Mutating a minibinder against a Listeria bacteriocin immunity protein

The target was the bacteriocin immunity protein of Listeria weihenstephanensis.

Target sequence: MEQGSKQLVHELYNSLEQPDMKEVKDALLKVYAKLKDEDSKDNIALIGPLVKFIYFTAFAQKLHFNEEQNKLIGKLSDIGKTAHPEGLLRPSIRPF

Starting minibinder: MSPKEKLISIFERGLEVSEENAFDDAYEIMFNANNIVPDVKLSKKHKKIFDELLEFLMPVMPGELIISPKDFLKRYKKYVKKVLKLAKEQ

Every structure and every effect on binding here came from computation, so take them as plausible estimates that were not measured.

Step 1. We began with M58V. The binder's Met58, on helix 3, lay against target Phe59 and Ala60. The prediction read: probably a better binder. Valine kept both partners, and binder Pro59 now reached target Pro91. A compact hydrophobic side chain may fill this spot with less flexibility to lose. This design became the parent, the one to build on and compare with.

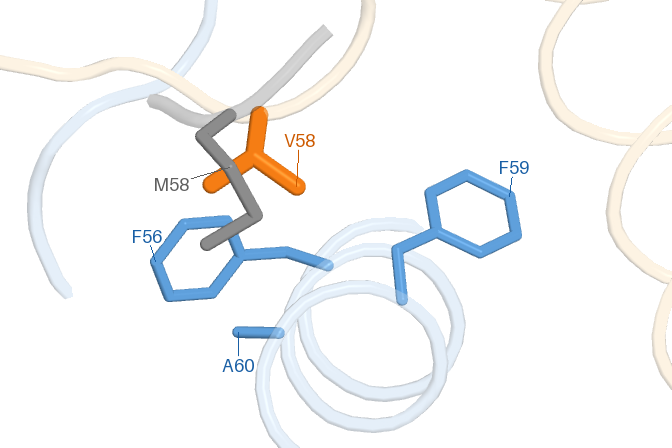
M58V near target Phe56, Phe59 and Ala60, with the old side chain gray, the new one orange and target residues blue. Dashes in these pictures mark polar contacts in a single prediction; the discussion ignores those that don't recur across predictions.

Step 2. Next came D25W/P69V. Asp25, on helix 2, only grazed target Lys81, and Pro69, on helix 4, had no lasting target contact. With the pair in place, predicted binding fell. No reliable pose emerged, so contacts could not tell us which mutation mattered. We kept the parent.

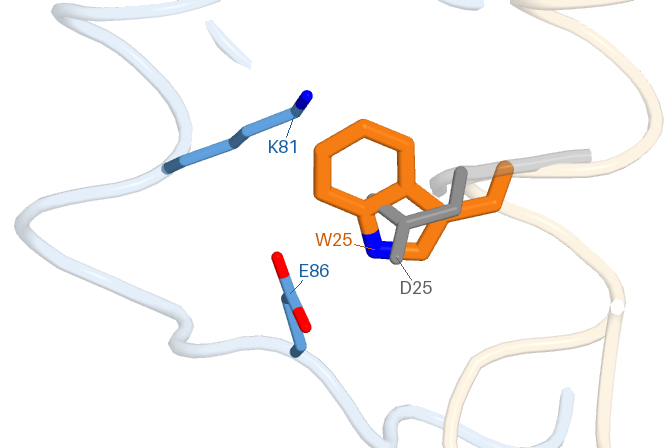
D25W with target Lys81 and Glu86.

Step 3. F23Y/Y27F moved a hydroxyl between two helix 2 rings. Phe23 had touched target Leu88, and Tyr27 target Lys52, Tyr55 and Phe59. As a result, predicted affinity increased. The binder shifted, setting Tyr23 against target Pro91 and Phe27 against Phe59 and Leu89. Binder Asp24 traded its salt bridge to target Lys52 for hydrogen bonds to the backbone of Leu88 and Leu89. A better fit to this end of the target may explain the gain. Both mutations went forward.

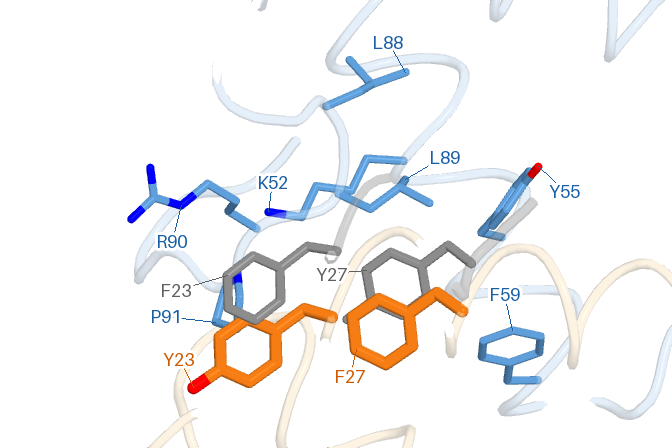
F23Y/Y27F with target Lys52, Tyr55, Phe59, Leu88, Leu89 and Pro91.

Step 4. E55Q removed a helix 3 charge that just brushed target Lys62. The computed verdict was a probably weaker binder. Gln55 held no contact, and although binder Asp24 regained target Lys52, its backbone hydrogen bonds went, as did Tyr23's contact with Pro91. Perhaps the glutamate had attracted the lysine even from a distance. The parent stayed.

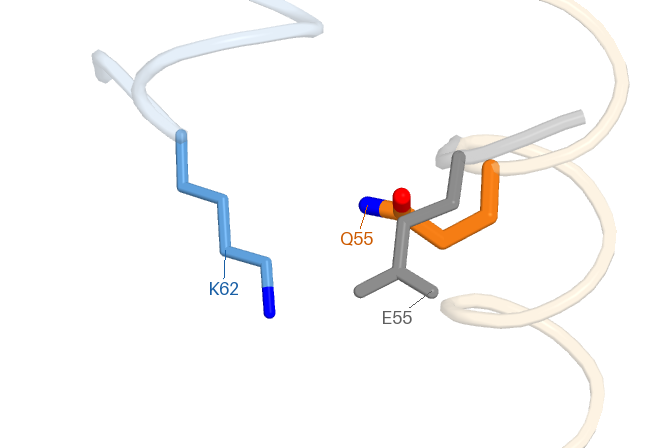
E55Q beside target Lys62.

Step 5. We then tried Y23W/M61V. Tyr23 rested on target Pro91. Met61, on helix 3, lay among target Lys52, Tyr55, Phe56 and Phe59, with a backbone hydrogen bond to Ser92. With these in place, modelled binding fell sharply, and the complex could not be placed with confidence. Valine may be too short to span that patch, though the tryptophan could also be responsible. Neither was kept.

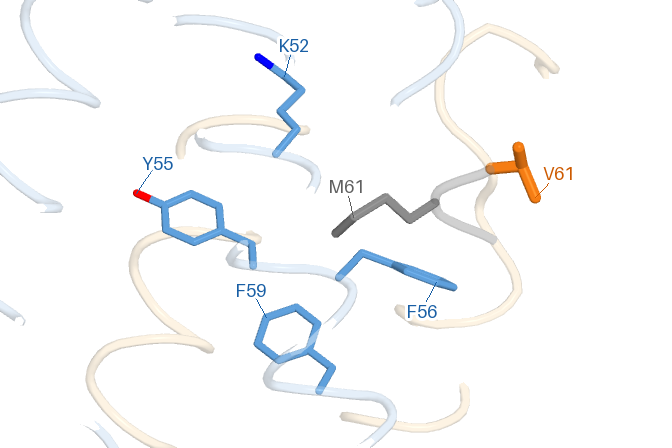
M61V with target Lys52, Tyr55, Phe56 and Phe59.

Step 6. D39K/P59L changed Asp39 on helix 2 and Pro59 on helix 3, neither then in regular contact with the target. Expected affinity increased as a result. The new side chains made no lasting contact either, leaving the gain unexplained, though replacing proline can steady a helix. This became the parent.

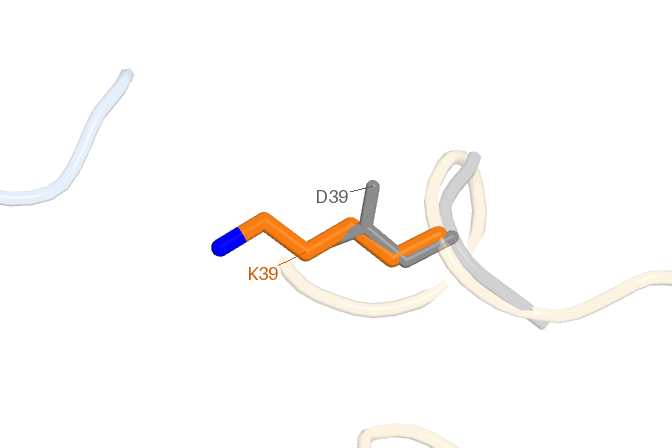
D39K, with no target residue near enough to draw.

Step 7. N35L replaced a helix 2 asparagine that touched target Phe65 and hydrogen-bonded to its backbone. The prediction: probably a far worse binder. Leucine leaned on target Asn66 and Asn70, without the hydrogen bond. The two side chains are similar in size, so the polar amide was probably what this exposed backbone needed. Asn35 stayed.

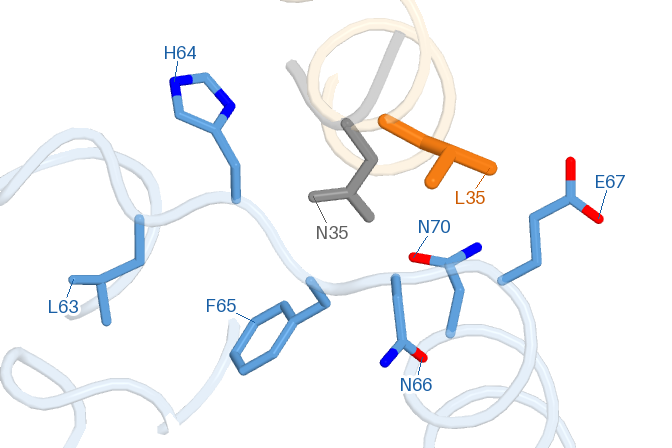
N35L with target His64, Phe65, Asn66 and Asn70.

Step 8. E28Y/F31L altered the middle of helix 2. Glu28 touched target Tyr55 and paired with Lys81, while Phe31 sat among target Ile54, Tyr55, Ala58, Phe59, Phe65 and Ile73. With both in place, predicted binding dropped steeply. In a shifted pose, Tyr28 hydrogen-bonded to the target's Asn70 backbone, and binder Asp25 took over the Lys81 salt bridge. Leu31 fell short of Ile54 and Ala58. An underfilled pocket was a plausible cause, but the mutations were not separated. We dropped both.

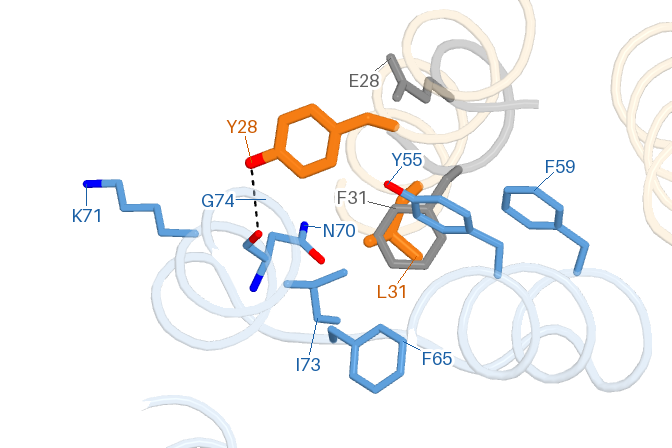
E28Y/F31L with target Tyr55, Phe59, Phe65, Asn70, Ile73 and Gly74.

Step 9. F31N/K78R changed that same pocket residue, along with Lys78 on helix 4, away from the interface. As a result, computed affinity decreased greatly. Asn31 kept target Tyr55 and Phe59 and hydrogen-bonded to Asn70, but lost the rest of the pocket. Arg78 made no contact. A hydrogen bond probably could not repay the loss of a buried ring. The parent stood.

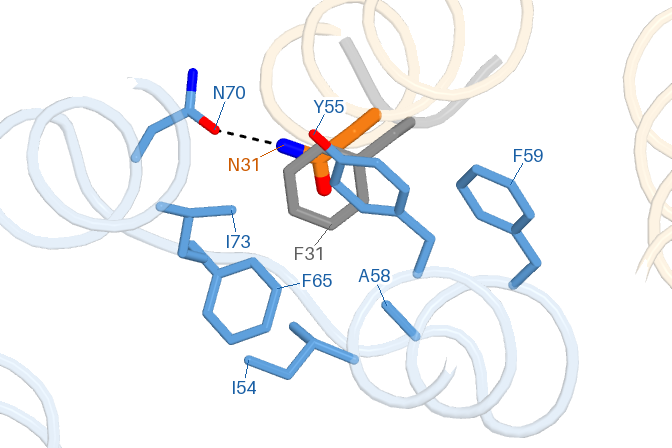
F31N with target Ile54, Tyr55, Ala58, Phe59, Phe65, Asn70 and Ile73.

Step 10. In M30Y/K47I, Met30 on helix 2 had lain on target Phe59, and Lys47 on helix 3 near the like charge of target Lys62. This was predicted to be a much poorer binder, with no trustworthy pose. Tyrosine may have crowded Phe59, outweighing any relief of repulsion, but that was a guess. Neither went forward.

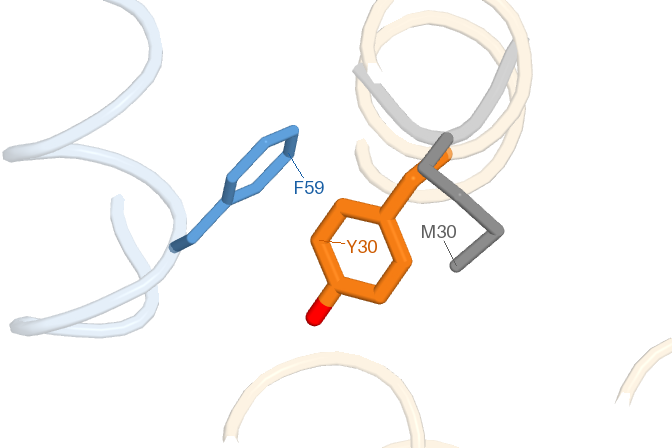
M30Y beside target Phe59, with the variant laid onto the parent's pose.

Step 11. F27Y/N34H came next, both on helix 2. Phe27 touched target Phe59 and Leu89. Asn34 hydrogen-bonded to the target's Leu63 backbone and, through its own backbone, to His64. With the pair in place, predicted binding stayed about level. Tyr27 turned to target Tyr55 and Pro91. His34 preserved the hydrogen bonds, added others to Ala58 and His64, and touched Phe59 and Lys62. Either both mutations were tolerated or their effects cancelled. We retained the parent.

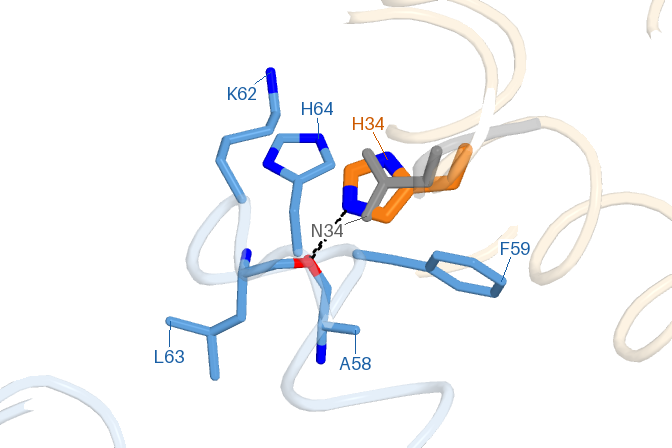
N34H with target Ala58, Phe59, Lys62, Leu63 and His64.

Step 12. F31I/V58I put isoleucine in place of Phe31, in its pocket, and Val58, which met target Phe56, Phe59 and Ala60. As a result, expected affinity decreased heavily, and no dependable pose was found. Hydrophobicity alone apparently was not enough: the pocket may need a flat ring, although extra bulk at 58 could have contributed. Both were discarded.

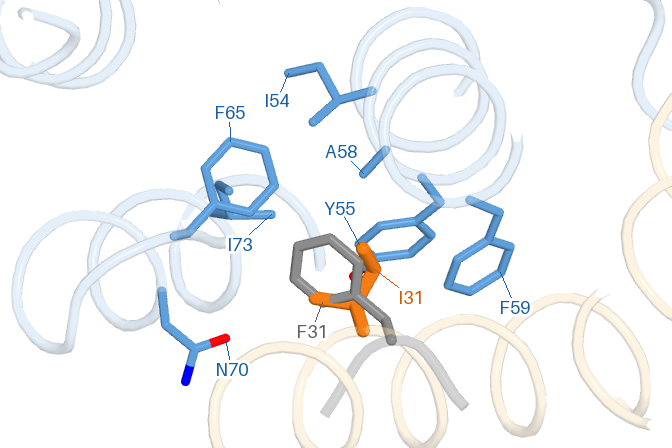
F31I with target Ile54, Tyr55, Ala58, Phe59, Phe65 and Ile73.

Step 13. K6R changed a helix 1 lysine with no persistent target contact. By prediction, this was probably a better binder. Arg6 formed a salt bridge with target Glu67, as did binder Lys39, and Asn35 added a hydrogen bond to target Asn70. Arginine's longer reach and broad charged tip probably let it engage an acid that lysine had missed here. We carried it forward.

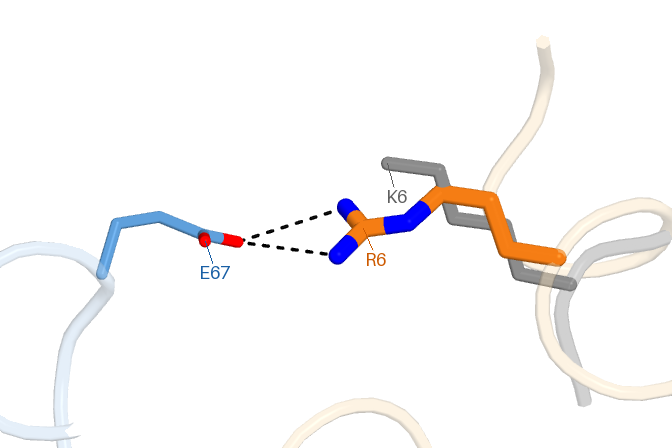
K6R with target Glu67.

Step 14. Then came N35A/L57F. Asn35 hydrogen-bonded to the target's Phe65 backbone and to Asn70, and Leu57, on helix 3, touched target Phe59. With these in place, modelled binding fell a long way. Ala35 scarcely reached its partners. Phe57 still met Phe59, but binder Phe31 lost target Ile54 and Ala58. The missing amide fitted the lesson of step 7, though the larger ring may also have disturbed the packing. The parent remained.

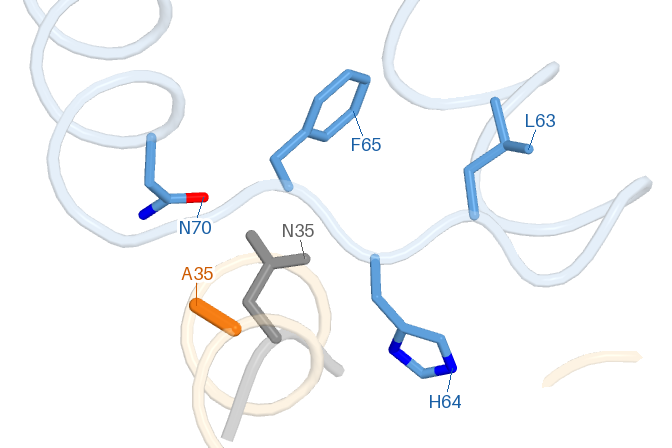
N35A with target Leu63, His64, Phe65 and Asn70.

Step 15. V83A shortened a helix 4 residue that did not engage the target. As a result, predicted affinity decreased. Ala83 made no contact either, yet helix 2 rearranged its contacts: Phe27 and Glu28 left target Tyr55, and Asp24 moved from Lys52 to Leu88 and Leu89. The effect was presumably indirect, perhaps through the binder's own packing. We kept Val83.

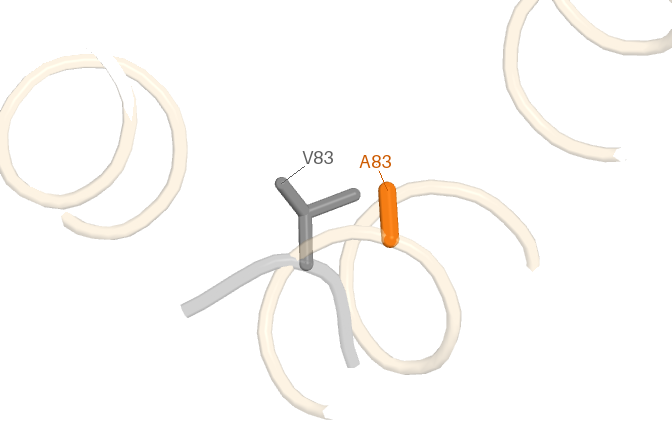
V83A, with no target residue within drawing range.

Step 16. A26S/P62S introduced serines at Ala26, on helix 2 and clear of the target, and Pro62, on helix 3 against target Phe56. The computed reading was a probably stronger binder. Ser26 made no contact and Ser62 kept Phe56, while binder Tyr23, Phe27 and Val60 all gained target Pro91. Removing proline may have let the backbone settle there, but neither mutation was tested alone. This became the parent.

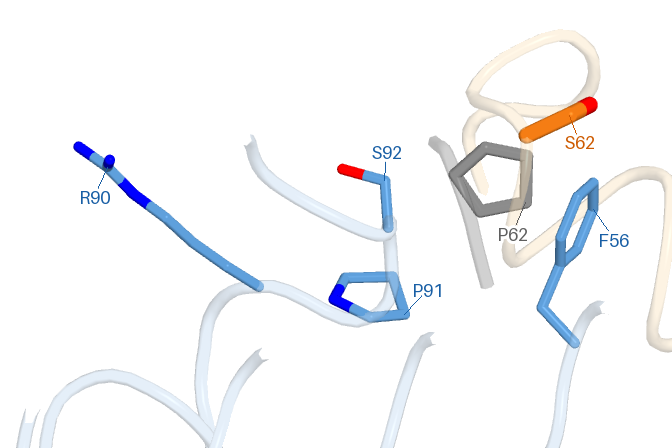
P62S with target Phe56, Arg90, Pro91 and Ser92.

Step 17. E20M/P38H changed Glu20, a loop residue off the interface, and Pro38, on helix 2 against target His64. With both in place, predicted binding hardly moved. Met20 found no partner, His38 kept His64, and binder Lys39 lost its salt bridge to target Glu67. This edge seemed forgiving. The parent was unchanged.

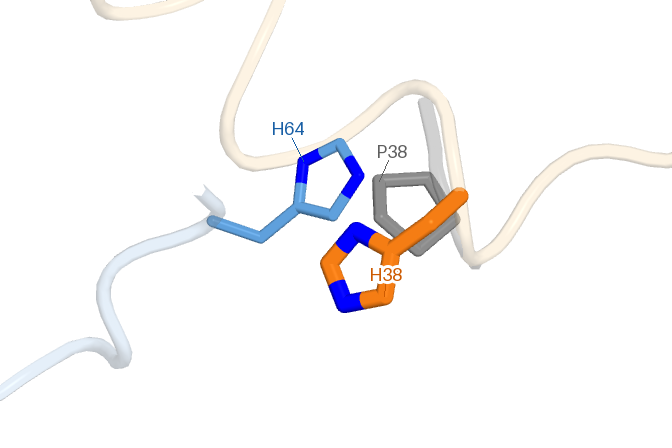
P38H beside target His64.

Step 18. F31N/S62M combined a change to the pocket-filling Phe31 with one to Ser62, beside target Phe56. As a result, computed affinity decreased sharply. Met62 kept Phe56, but Asn31 again gave up target Ile54, Ala58, Phe65 and Ile73 while hydrogen-bonding to Asn70. Binder Met30 also left target Phe59, and Met61 loosened its hold. The echo of step 9 suggested that losing the ring was the shared cause. We kept neither.

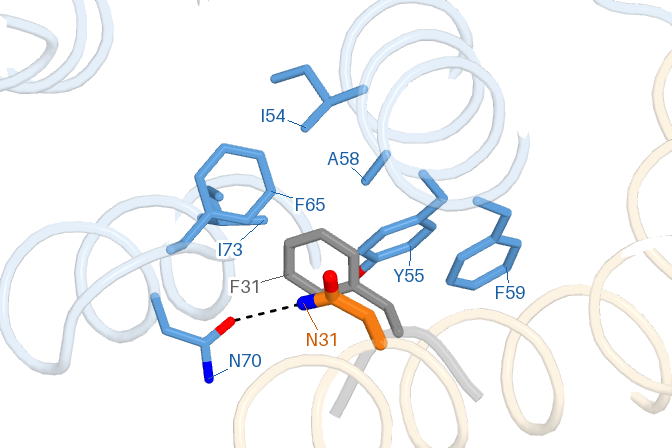
F31N with target Ile54, Tyr55, Ala58, Phe59, Phe65, Asn70 and Ile73.

Step 19. K39E/L57Y replaced Lys39, paired with target Glu67, and Leu57, which lay on target Phe59. The prediction was a much weaker binder, with no credible pose. Glutamate might repel Glu67, and tyrosine might crowd Phe59, but we could not separate the two. The parent stood.

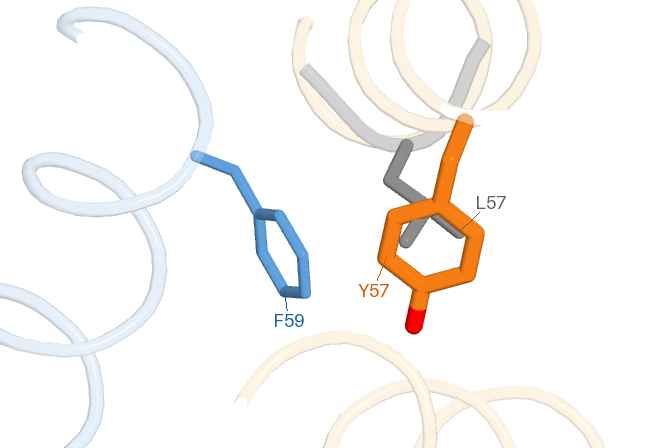
L57Y beside target Phe59.

The best design overall came from step 16 and carried K6R/F23Y/A26S/Y27F/D39K/M58V/P59L/P62S. It was predicted to bind far better than the start, with a confidently modelled interface.

Final sequence: MSPKERLISIFERGLEVSEENAYDDSFEIMFNANNIVPKVKLSKKHKKIFDELLEFLVLVMSGELIISPKDFLKRYKKYVKKVLKLAKEQ

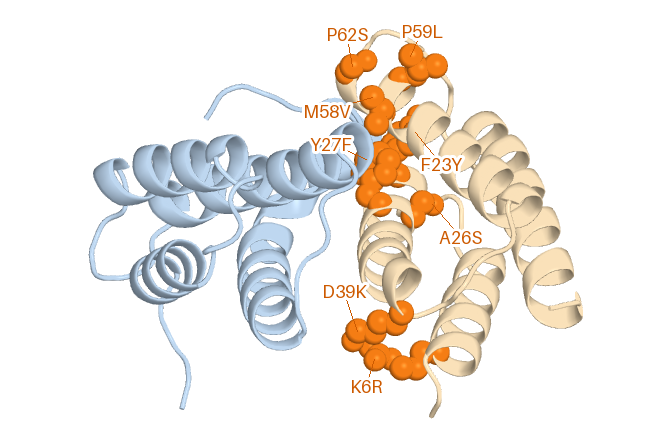
The final complex, with the target pale blue, the binder pale orange and the side chains that differ from the start as orange spheres.

So what did this target want? The predictions favored phenylalanine at binder position 31, filling the pocket of target Ile54, Tyr55, Ala58, Phe59, Phe65 and Ile73. Around target Phe59 they favored nonaromatic hydrophobic side chains: Met30, Leu54, Leu57, a compact Val58 and a long Met61. Rings at 23 and 27 covered target Pro91. Along the target's Leu63 to Phe65 backbone, they favored hydrogen bonding from Asn35 and from asparagine, or possibly histidine, at 34. At the rim, the favored design matched charges, with Arg6 and Lys39 facing target Glu67, and Asp24 and Glu28 facing Lys52 and Lys81.

The predictions argued against a nonpolar residue at 35, neutralizing Glu55 and trimming Val83. They also disfavored designs that replaced Phe31, shortened Met61, put rings at 30 or 57, or placed an acid at 39, although those mutations were only ever seen alongside another.